# Mutating a nanobody against prostate and testis expressed protein 4

The surface this nanobody covers is a patch of strands and neighbouring loops, where aromatic and aliphatic side chains mix with charged ones. It belongs to prostate and testis expressed protein 4 from Hystricomorpha. All structures and outcomes here are predictions, and none has been tested by experiment.

Target sequence: MGVLAQVRHKQGLDKKGSEKIHTSEHPVKKMYTLLLLSFSLLGLREVRSLRCNTCIYSQQSRCMQGEGFCLAKNDEACATIYYYKSNEHLYSTHMCKYRCKEEHGRRGDLMRVTMCCYKNLCNIA

Starting nanobody: DVQLVESGGGLVQPGGSLRLSCAASESTIKDYSMAWYRQGPGEQRELVAVILSSGGPIYADSVKGRFTISRDNAKNMVYLLMSNLRPEDTAVYYCNRLGSQPWGQGTQVTVSS

Predicted starting complex, target first:
Amino acid sequence: MGVLAQVRHKQGLDKKGSEKIHTSEHPVKKMYTLLLLSFSLLGLREVRSLRCNTCIYSQQSRCMQGEGFCLAKNDEACATIYYYKSNEHLYSTHMCKYRCKEEHGRRGDLMRVTMCCYKNLCNIA
Amino acid sequence: DVQLVESGGGLVQPGGSLRLSCAASESTIKDYSMAWYRQGPGEQRELVAVILSSGGPIYADSVKGRFTISRDNAKNMVYLLMSNLRPEDTAVYYCNRLGSQPWGQGTQVTVSS
Repeated sequence: MGVLAQVRHKQGLDKKGSEKIHTSEHPVKKMYTLLLLSFSLLGLREVRSLRCNTCIYSQQSRCMQGEGFCLAKNDEACATIYYYKSNEHLYSTHMCKYRCKEEHGRRGDLMRVTMCCYKNLCNIA
Repeated sequence: DVQLVESGGGLVQPGGSLRLSCAASESTIKDYSMAWYRQGPGEQRELVAVILSSGGPIYADSVKGRFTISRDNAKNMVYLLMSNLRPEDTAVYYCNRLGSQPWGQGTQVTVSS
């Protein structure tokens, strides 16, 4: 997606052309210029990347299965979900999570806590 | 990584109050959910309270209404204000990032007449 250099509509790009490109404003040139700006904006959106830890489950600050990394997509954050029973930690999971929201829930003696964070590899055990 | 030191424990009578402190020395805690745990004699370590990175607190049912967790991100501190203490609150109290190890030395709280 980052296929071209930044080009601005009112740009000084005309000077490399021969004479006074300023004297001619064909619709095709405007359309071409707008297309170049469009690619530049798409390239800018691709610059954001957030790396997160993944782990199927972790206990005692160690990933027990499925240790790895993911690149967060748009609208994802690094997340850890903690599971407790009777206030004792059972295990956690670590992932890139779509529309991550910090929250908790209880059902009897079971508790689930979701943490979201937005720095590279911030969701460590 | 973050090093955490617990303090503020002591001997207190039933019904009394204590304020525990947790000092982080090397790294900021602002991006992490922090927790207090406790371990009584011969017991497993249990979660007491959580303060989310967004600031919201969560409490074990046994301490709800009596304990207050708070954080001061500018000072890299987490606090546990314990009120109306009972003998069953006697334990070593530990601070950590939620779900993390290793554990510090903790701070002893003893509630006794």

Residues are numbered sequentially along each chain, without an antibody numbering scheme. Every mutation is in the nanobody, and each mutant is compared with the parent sequence, meaning the best design so far. The starting nanobody has no reliable predicted position on the target, so its contacts are unknown.

## Arg97Gln

Q: What happens when Arg97Gln removes a positive charge from CDR3?

A: The mutant scores below the parent sequence. Neither version docks reliably, so no contact explains the difference.

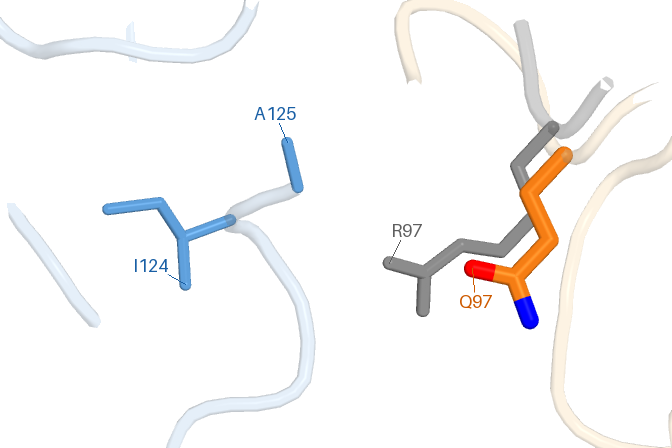
Arg97Gln near target Ile124 and Ala125, with the old side chain gray, the new one orange and target residues blue. Only one of the repeated predictions is pictured each time, with dashes for its possible hydrogen bonds; some don't hold up in repeat predictions, and the text doesn't count them.

## Tyr32Lys

Q: How does Tyr32Lys fare, trading a CDR1 aromatic ring for a flexible, charged chain?

A: It scores below the parent sequence. The nanobody's placement stays uncertain, and so does the cause.

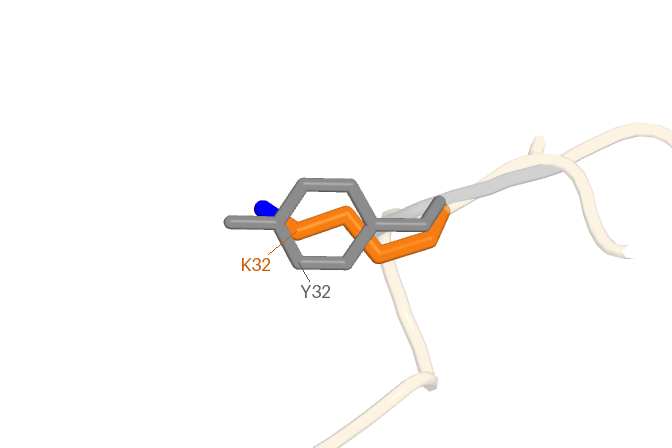
Tyr32Lys, with the old binder overlaid on the new pose and no target residue close enough to draw.

## Tyr32Ala

Q: What if Tyr32Ala cuts the same ring back to a methyl group?

A: This also scores below the parent sequence, with no dependable pose. Tyrosine is preferred to both replacements in this background, for reasons that remain unclear.

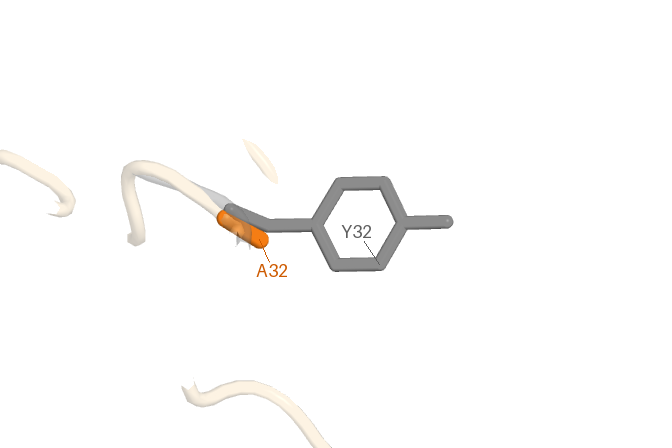
Tyr32Ala, with the old binder overlaid on the new pose and no target residue within drawing range.

## Asp31Asn/Tyr32Phe/Leu98Arg

Q: Asp31Asn/Tyr32Phe/Leu98Arg removes a charge and a hydroxyl from CDR1 and makes a hydrophobic CDR3 residue positive. What follows?

A: The score falls below that of the parent sequence. The complex remains undefined, and the three effects cannot be separated.

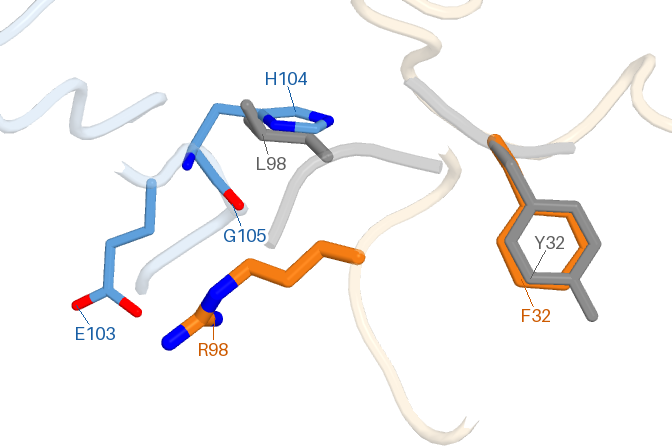
Leu98Arg and Tyr32Phe with target Glu103, His104 and Gly105, the old binder overlaid on the new pose.

## Ser33Arg/Ser54Gly/Ser100Ala

Q: What comes of replacing one serine in each CDR through Ser33Arg/Ser54Gly/Ser100Ala?

A: Together they score below the parent sequence. Three hydroxyls are gone, but without a trustworthy pose there is no telling whether any had a partner.

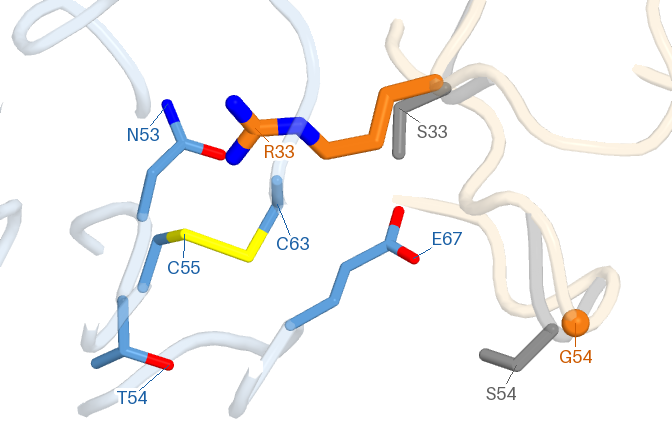
Ser33Arg and Ser54Gly with target Asn53, Thr54, Cys55, Cys63 and Glu67, the old binder overlaid on the new pose.

## Leu98Val/Ser100Asp

Q: How does CDR3 take Leu98Val/Ser100Asp, which shortens a hydrophobic side chain and adds an acid?

A: The pair scores below the parent sequence. No clear interface emerges to explain why.

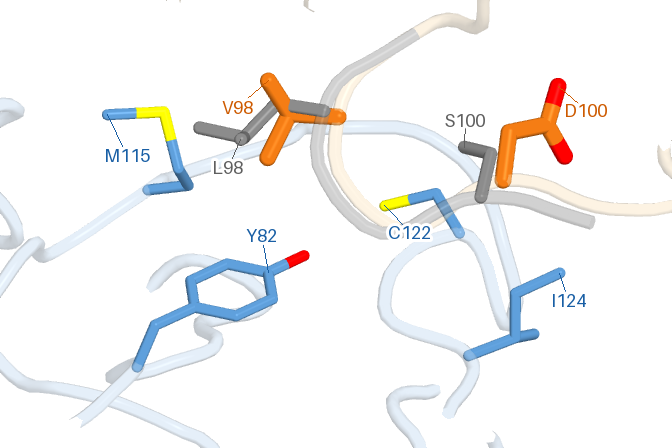
Leu98Val/Ser100Asp with target Tyr82, Met115, Cys122 and Ile124, the old binder overlaid on the new pose.

## Leu52Gln/Ser100Asn

Q: Leu52Gln/Ser100Asn puts an amide in both CDR2 and CDR3. Where does it land?

A: It lands below the parent sequence. Amides can donate and accept hydrogen bonds, yet no reliable docking results.

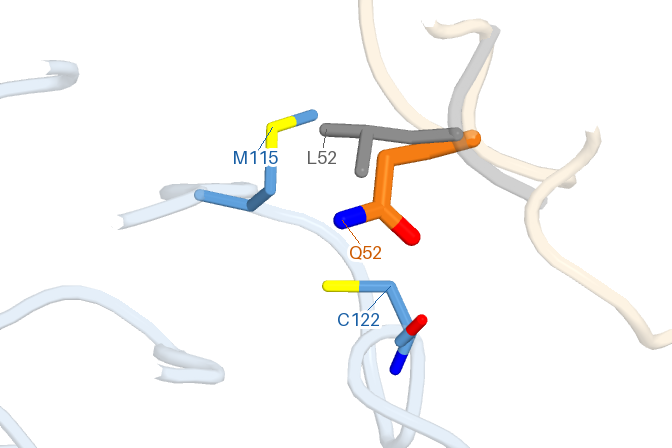
Leu52Gln with target Met115 and Cys122, the old binder overlaid on the new pose.

## Leu52Val/Tyr59Lys/Arg97Leu

Q: What does Leu52Val/Tyr59Lys/Arg97Leu do, trimming a CDR2 leucine while adding a positive charge to CDR2 and removing one from CDR3?

A: This mutant scores below the parent sequence. Its placement is too uncertain to implicate any one mutation.

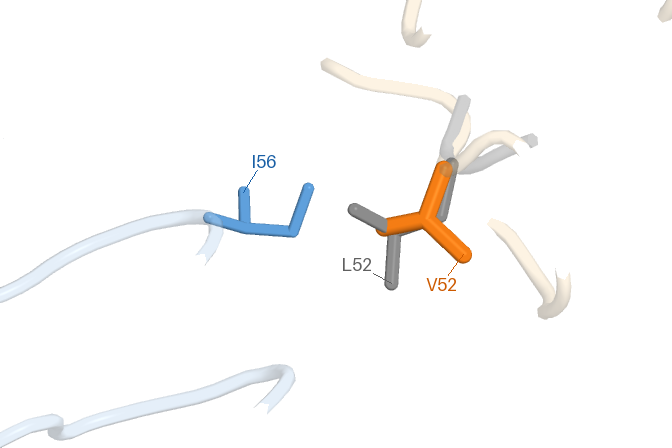
Leu52Val with target Ile56, the old binder overlaid on the new pose.

## Ile58Asn/Leu98Val/Gln101Thr

Q: Ile58Asn/Leu98Val/Gln101Thr makes a CDR2 position polar and shortens two CDR3 side chains. How does it compare?

A: It comes in below the parent sequence. Less hydrophobic surface is available for burial, though no settled pose supports that explanation.

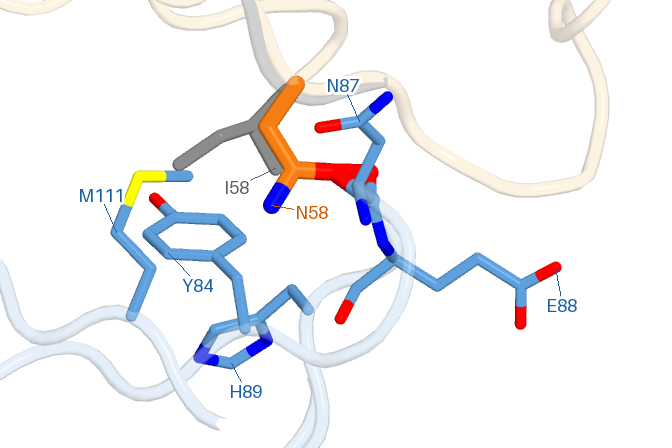
Ile58Asn with target Tyr84, Asn87, Glu88, His89 and Met111, the old binder overlaid on the new pose.

## Ser53Lys/Tyr59Asp/Ser100Val

Q: What about Ser53Lys/Tyr59Asp/Ser100Val, with opposite charges in CDR2 and a branched residue in CDR3?

A: The combination scores below the parent sequence. Docking is again unresolved, leaving the drop unexplained.

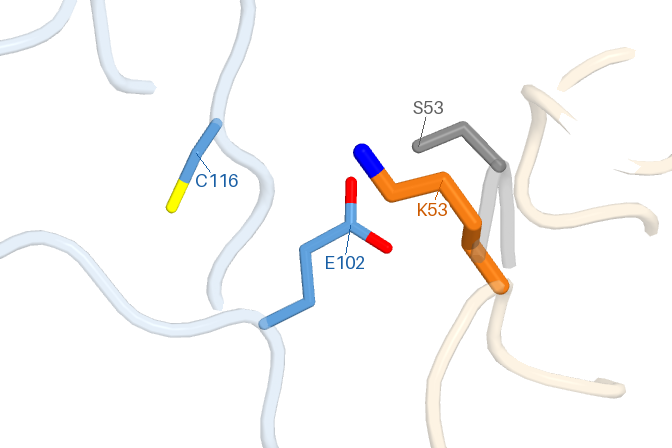
Ser53Lys with target Glu102 and Cys116.

## Ser100Gly

Q: What happens when Ser100Gly removes this CDR3 side chain altogether?

A: The mutant scores far above the parent sequence and takes its place. A defined pose appears, although Gly100 itself only grazes target Ser61. Glycine permits backbone angles that other residues disfavor, so it may let CDR3 fit the surface. This would be consistent with the earlier mutants carrying alanine, aspartate, asparagine or valine here, though all had other mutations too.

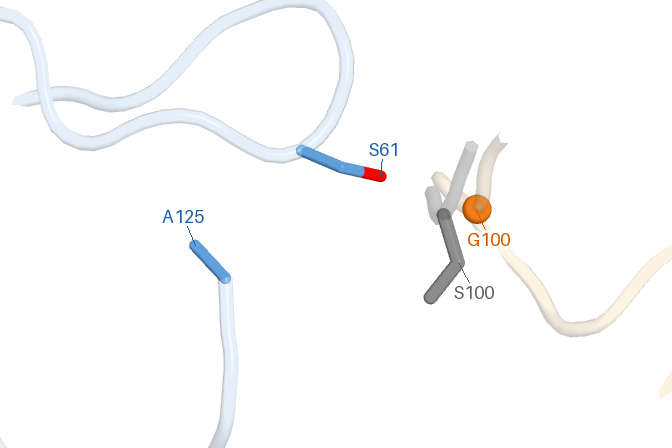
Ser100Gly with target Ser61 and Ala125.

## Ser53Thr

Q: In CDR2, Ser53 hydrogen bonds to target Glu102 through both backbone and side chain. What does the extra methyl of Ser53Thr do?

A: It lifts the score above the parent sequence, and Thr53 is carried forward. Both bonds persist, while the nanobody's Ser33 loses its own bond to target Glu102. The contacts do not explain the gain, but a branched side chain may hold the hydroxyl more steadily against the carboxylate.

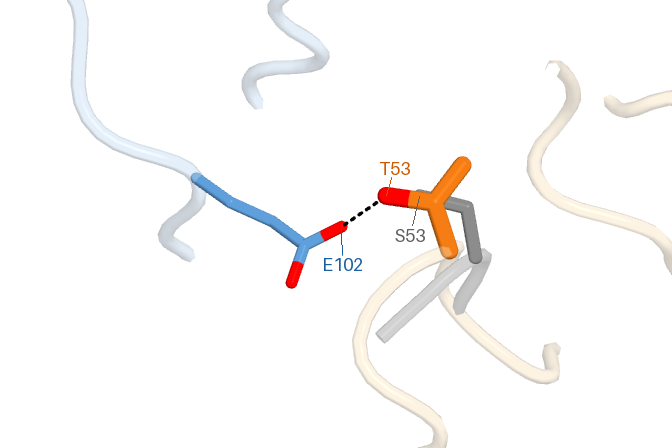
Ser53Thr with target Glu102.

## Leu52Lys

Q: Leu52 in CDR2 rests against target Glu102. How does Leu52Lys fare beside that acid?

A: It scores far below the parent sequence. Lys52 lies against target Glu102 and Met115 without forming a salt bridge, and the nanobody's Leu98 also reaches that methionine. However, the nanobody loses two backbone hydrogen bonds, from Thr53 to target Glu102 and from Tyr59 to target Arg106. The lysine probably disturbs how CDR2 sits, so a nearby opposite charge is not enough.

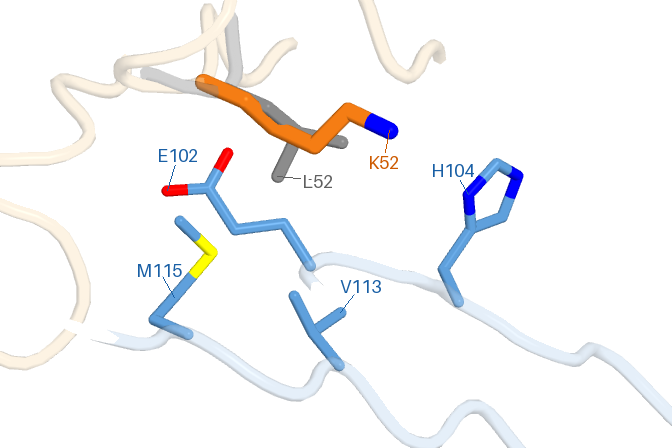
Leu52Lys with target Glu102, His104, Val113 and Met115.

## Tyr32Arg/Arg97Leu/Gly99Lys

Q: The nanobody's Tyr32 and Arg97 both contact target Ile124. Arg97 also hydrogen bonds to the backbone of target Ala125, and the backbone of Gly99 bonds to target Ser61. What does Tyr32Arg/Arg97Leu/Gly99Lys do?

A: The score drops far below the parent sequence, and the defined pose is lost. Leucine cannot make arginine's hydrogen bond, and lysine may crowd the CDR3 turn, but none of the three is tested alone.

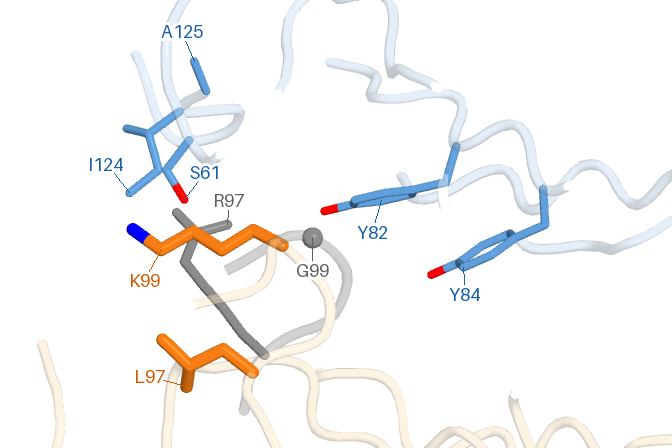
Gly99Lys and Arg97Leu with target Ser61, Tyr82, Tyr84, Ile124 and Ala125.

## Asp31Asn/Thr53Ser/Gln101Glu

Q: Asp31 forms a salt bridge with target Lys119, Thr53 bonds to target Glu102, and Gln101 lies against target Gln60 and Ser61, with a backbone bond to the latter. How does Asp31Asn/Thr53Ser/Gln101Glu compare?

A: It scores far below the parent sequence and no longer docks reliably. Serine at 53 supported a pose earlier, so the reversal alone is unlikely to account for this. Losing the salt bridge or adding an acid to CDR3 may contribute.

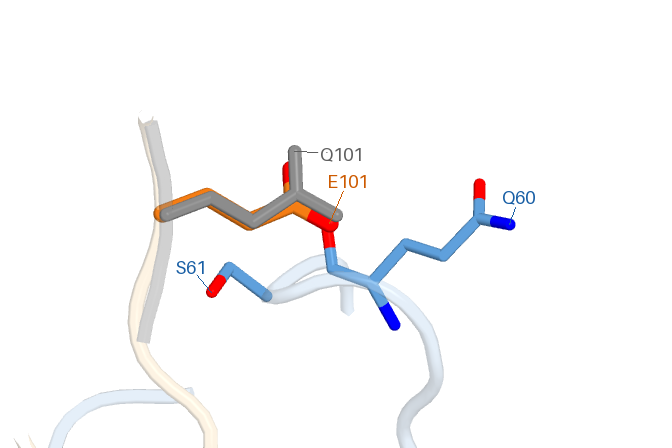
Gln101Glu with target Gln60 and Ser61, the mutant overlaid on the earlier design's pose.

## Ser33Ala/Gly56Ser

Q: Ser33 in CDR1 only brushes target Glu102 and Met115, and Gly56 in CDR2 has no consistent partner. What comes of Ser33Ala/Gly56Ser?

A: The pair scores above the parent sequence, and both mutations stay. Ala33 now sits against target Met115, the nanobody's framework Leu47 gains contact with target Met111, and Ser56 remains unengaged. A methyl plausibly suits methionine better than a hydroxyl does, though an indirect effect of Ser56 cannot be excluded.

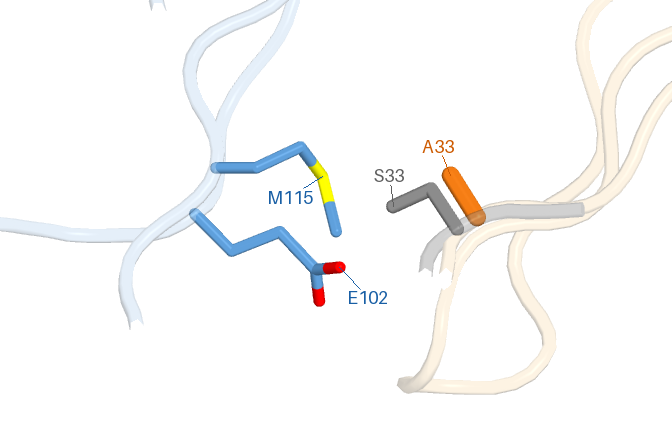
Ser33Ala with target Glu102 and Met115.

## Tyr32Val/Ser54Gly/Gln101Gly

Q: Tyr32 now just grazes target Ile124, Ser54 hydrogen bonds to target Glu102, and Gln101 contacts and bonds to target Gln60 and Ser61. What happens when Tyr32Val/Ser54Gly/Gln101Gly shrinks all three?

A: The mutant scores above the parent sequence and replaces it. Val32 has no lasting contact, while Gly54 and Gly101 only skim target Glu102 and Ser61, respectively. The backbone of the nanobody's Gly99 switches its hydrogen bond from target Ser61 to target Tyr84. A more flexible CDR3 may settle closer to the strands, outweighing the lost bonds, but the credit belongs to the set.

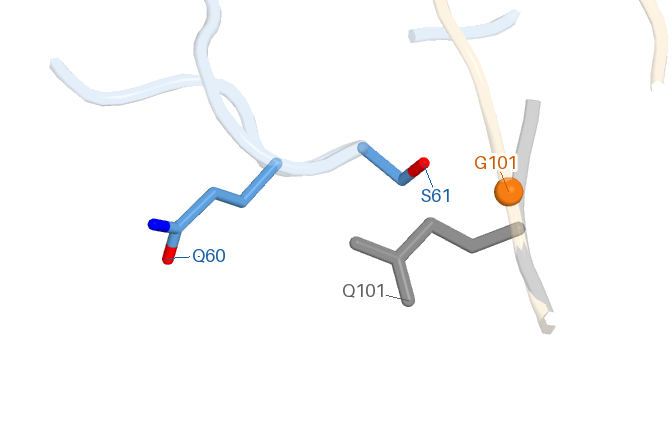
Gln101Gly with target Gln60 and Ser61.

## Gly100Ser

Q: Gly100 lightly touches target Ser61 and Tyr84. What does restoring serine with Gly100Ser do in this altered CDR3?

A: It scores below the parent sequence, so glycine stays. Ser100 makes a backbone hydrogen bond to target Ser61, and the nanobody's Thr53 gains packing against target Glu102. These added contacts do not explain a decline, which again suggests that glycine matters for loop shape.

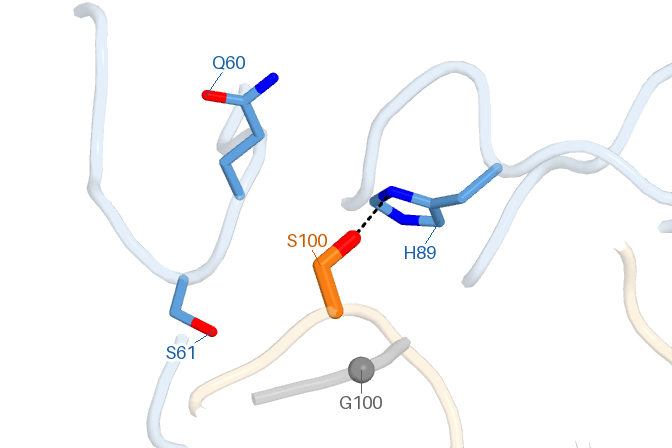
Gly100Ser with target Gln60, Ser61 and His89.

## What this target wants from a binder

The best design carries Tyr32Val/Ser33Ala/Ser53Thr/Ser54Gly/Gly56Ser/Ser100Gly/Gln101Gly. It scores far above the starting nanobody and has a confidently predicted interface.

Final sequence: DVQLVESGGGLVQPGGSLRLSCAASESTIKDVAMAWYRQGPGEQRELVAVILTGGSPIYADSVKGRFTISRDNAKNMVYLLMSNLRPEDTAVYYCNRLGGGPWGQGTQVTVSS

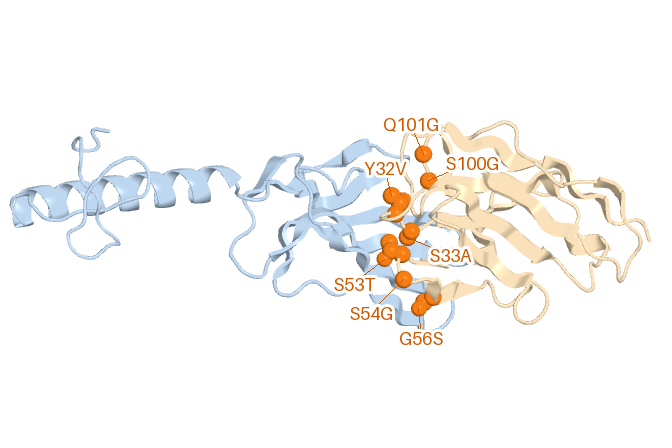
The final complex, with the target pale blue, the binder pale orange and side chains that differ from the start as orange spheres.

The predictions favor nonpolar side chains over the target's strands. The nanobody's Leu98 covers target Tyr82, Tyr84 and Val113, Ile58 meets target His104 and Met111, and the small Ala33 fits against target Met115. Framework Leu47 lies on target Tyr84, Asn87 and Met111 and pairs its backbone with that asparagine.

Polar contacts surround this patch. Target Glu102 takes hydrogen bonds from the nanobody's Thr53, with Leu52 alongside. Target Arg106 bonds to the backbone of Tyr59 and forms a salt bridge with Asp61, despite the like charge of the nanobody's Lys64 nearby. The nanobody's Arg97 bonds to the backbone of target Ala125, while its Tyr37 and Gly99 bond to target Tyr84 and its Gln44 rests on target Glu88. Many of these positions are never mutated alone, so their roles rest mainly on the modelled structure.

The clearest preferences are glycine at nanobody position 100, within a glycine-rich CDR3, and threonine at 53. The predictions argue against lysine at 52, serine at 100 and replacing Arg97. They also caution against choosing mutations just to add hydrogen bonds, since on this surface the fit of a loop appears able to outweigh them.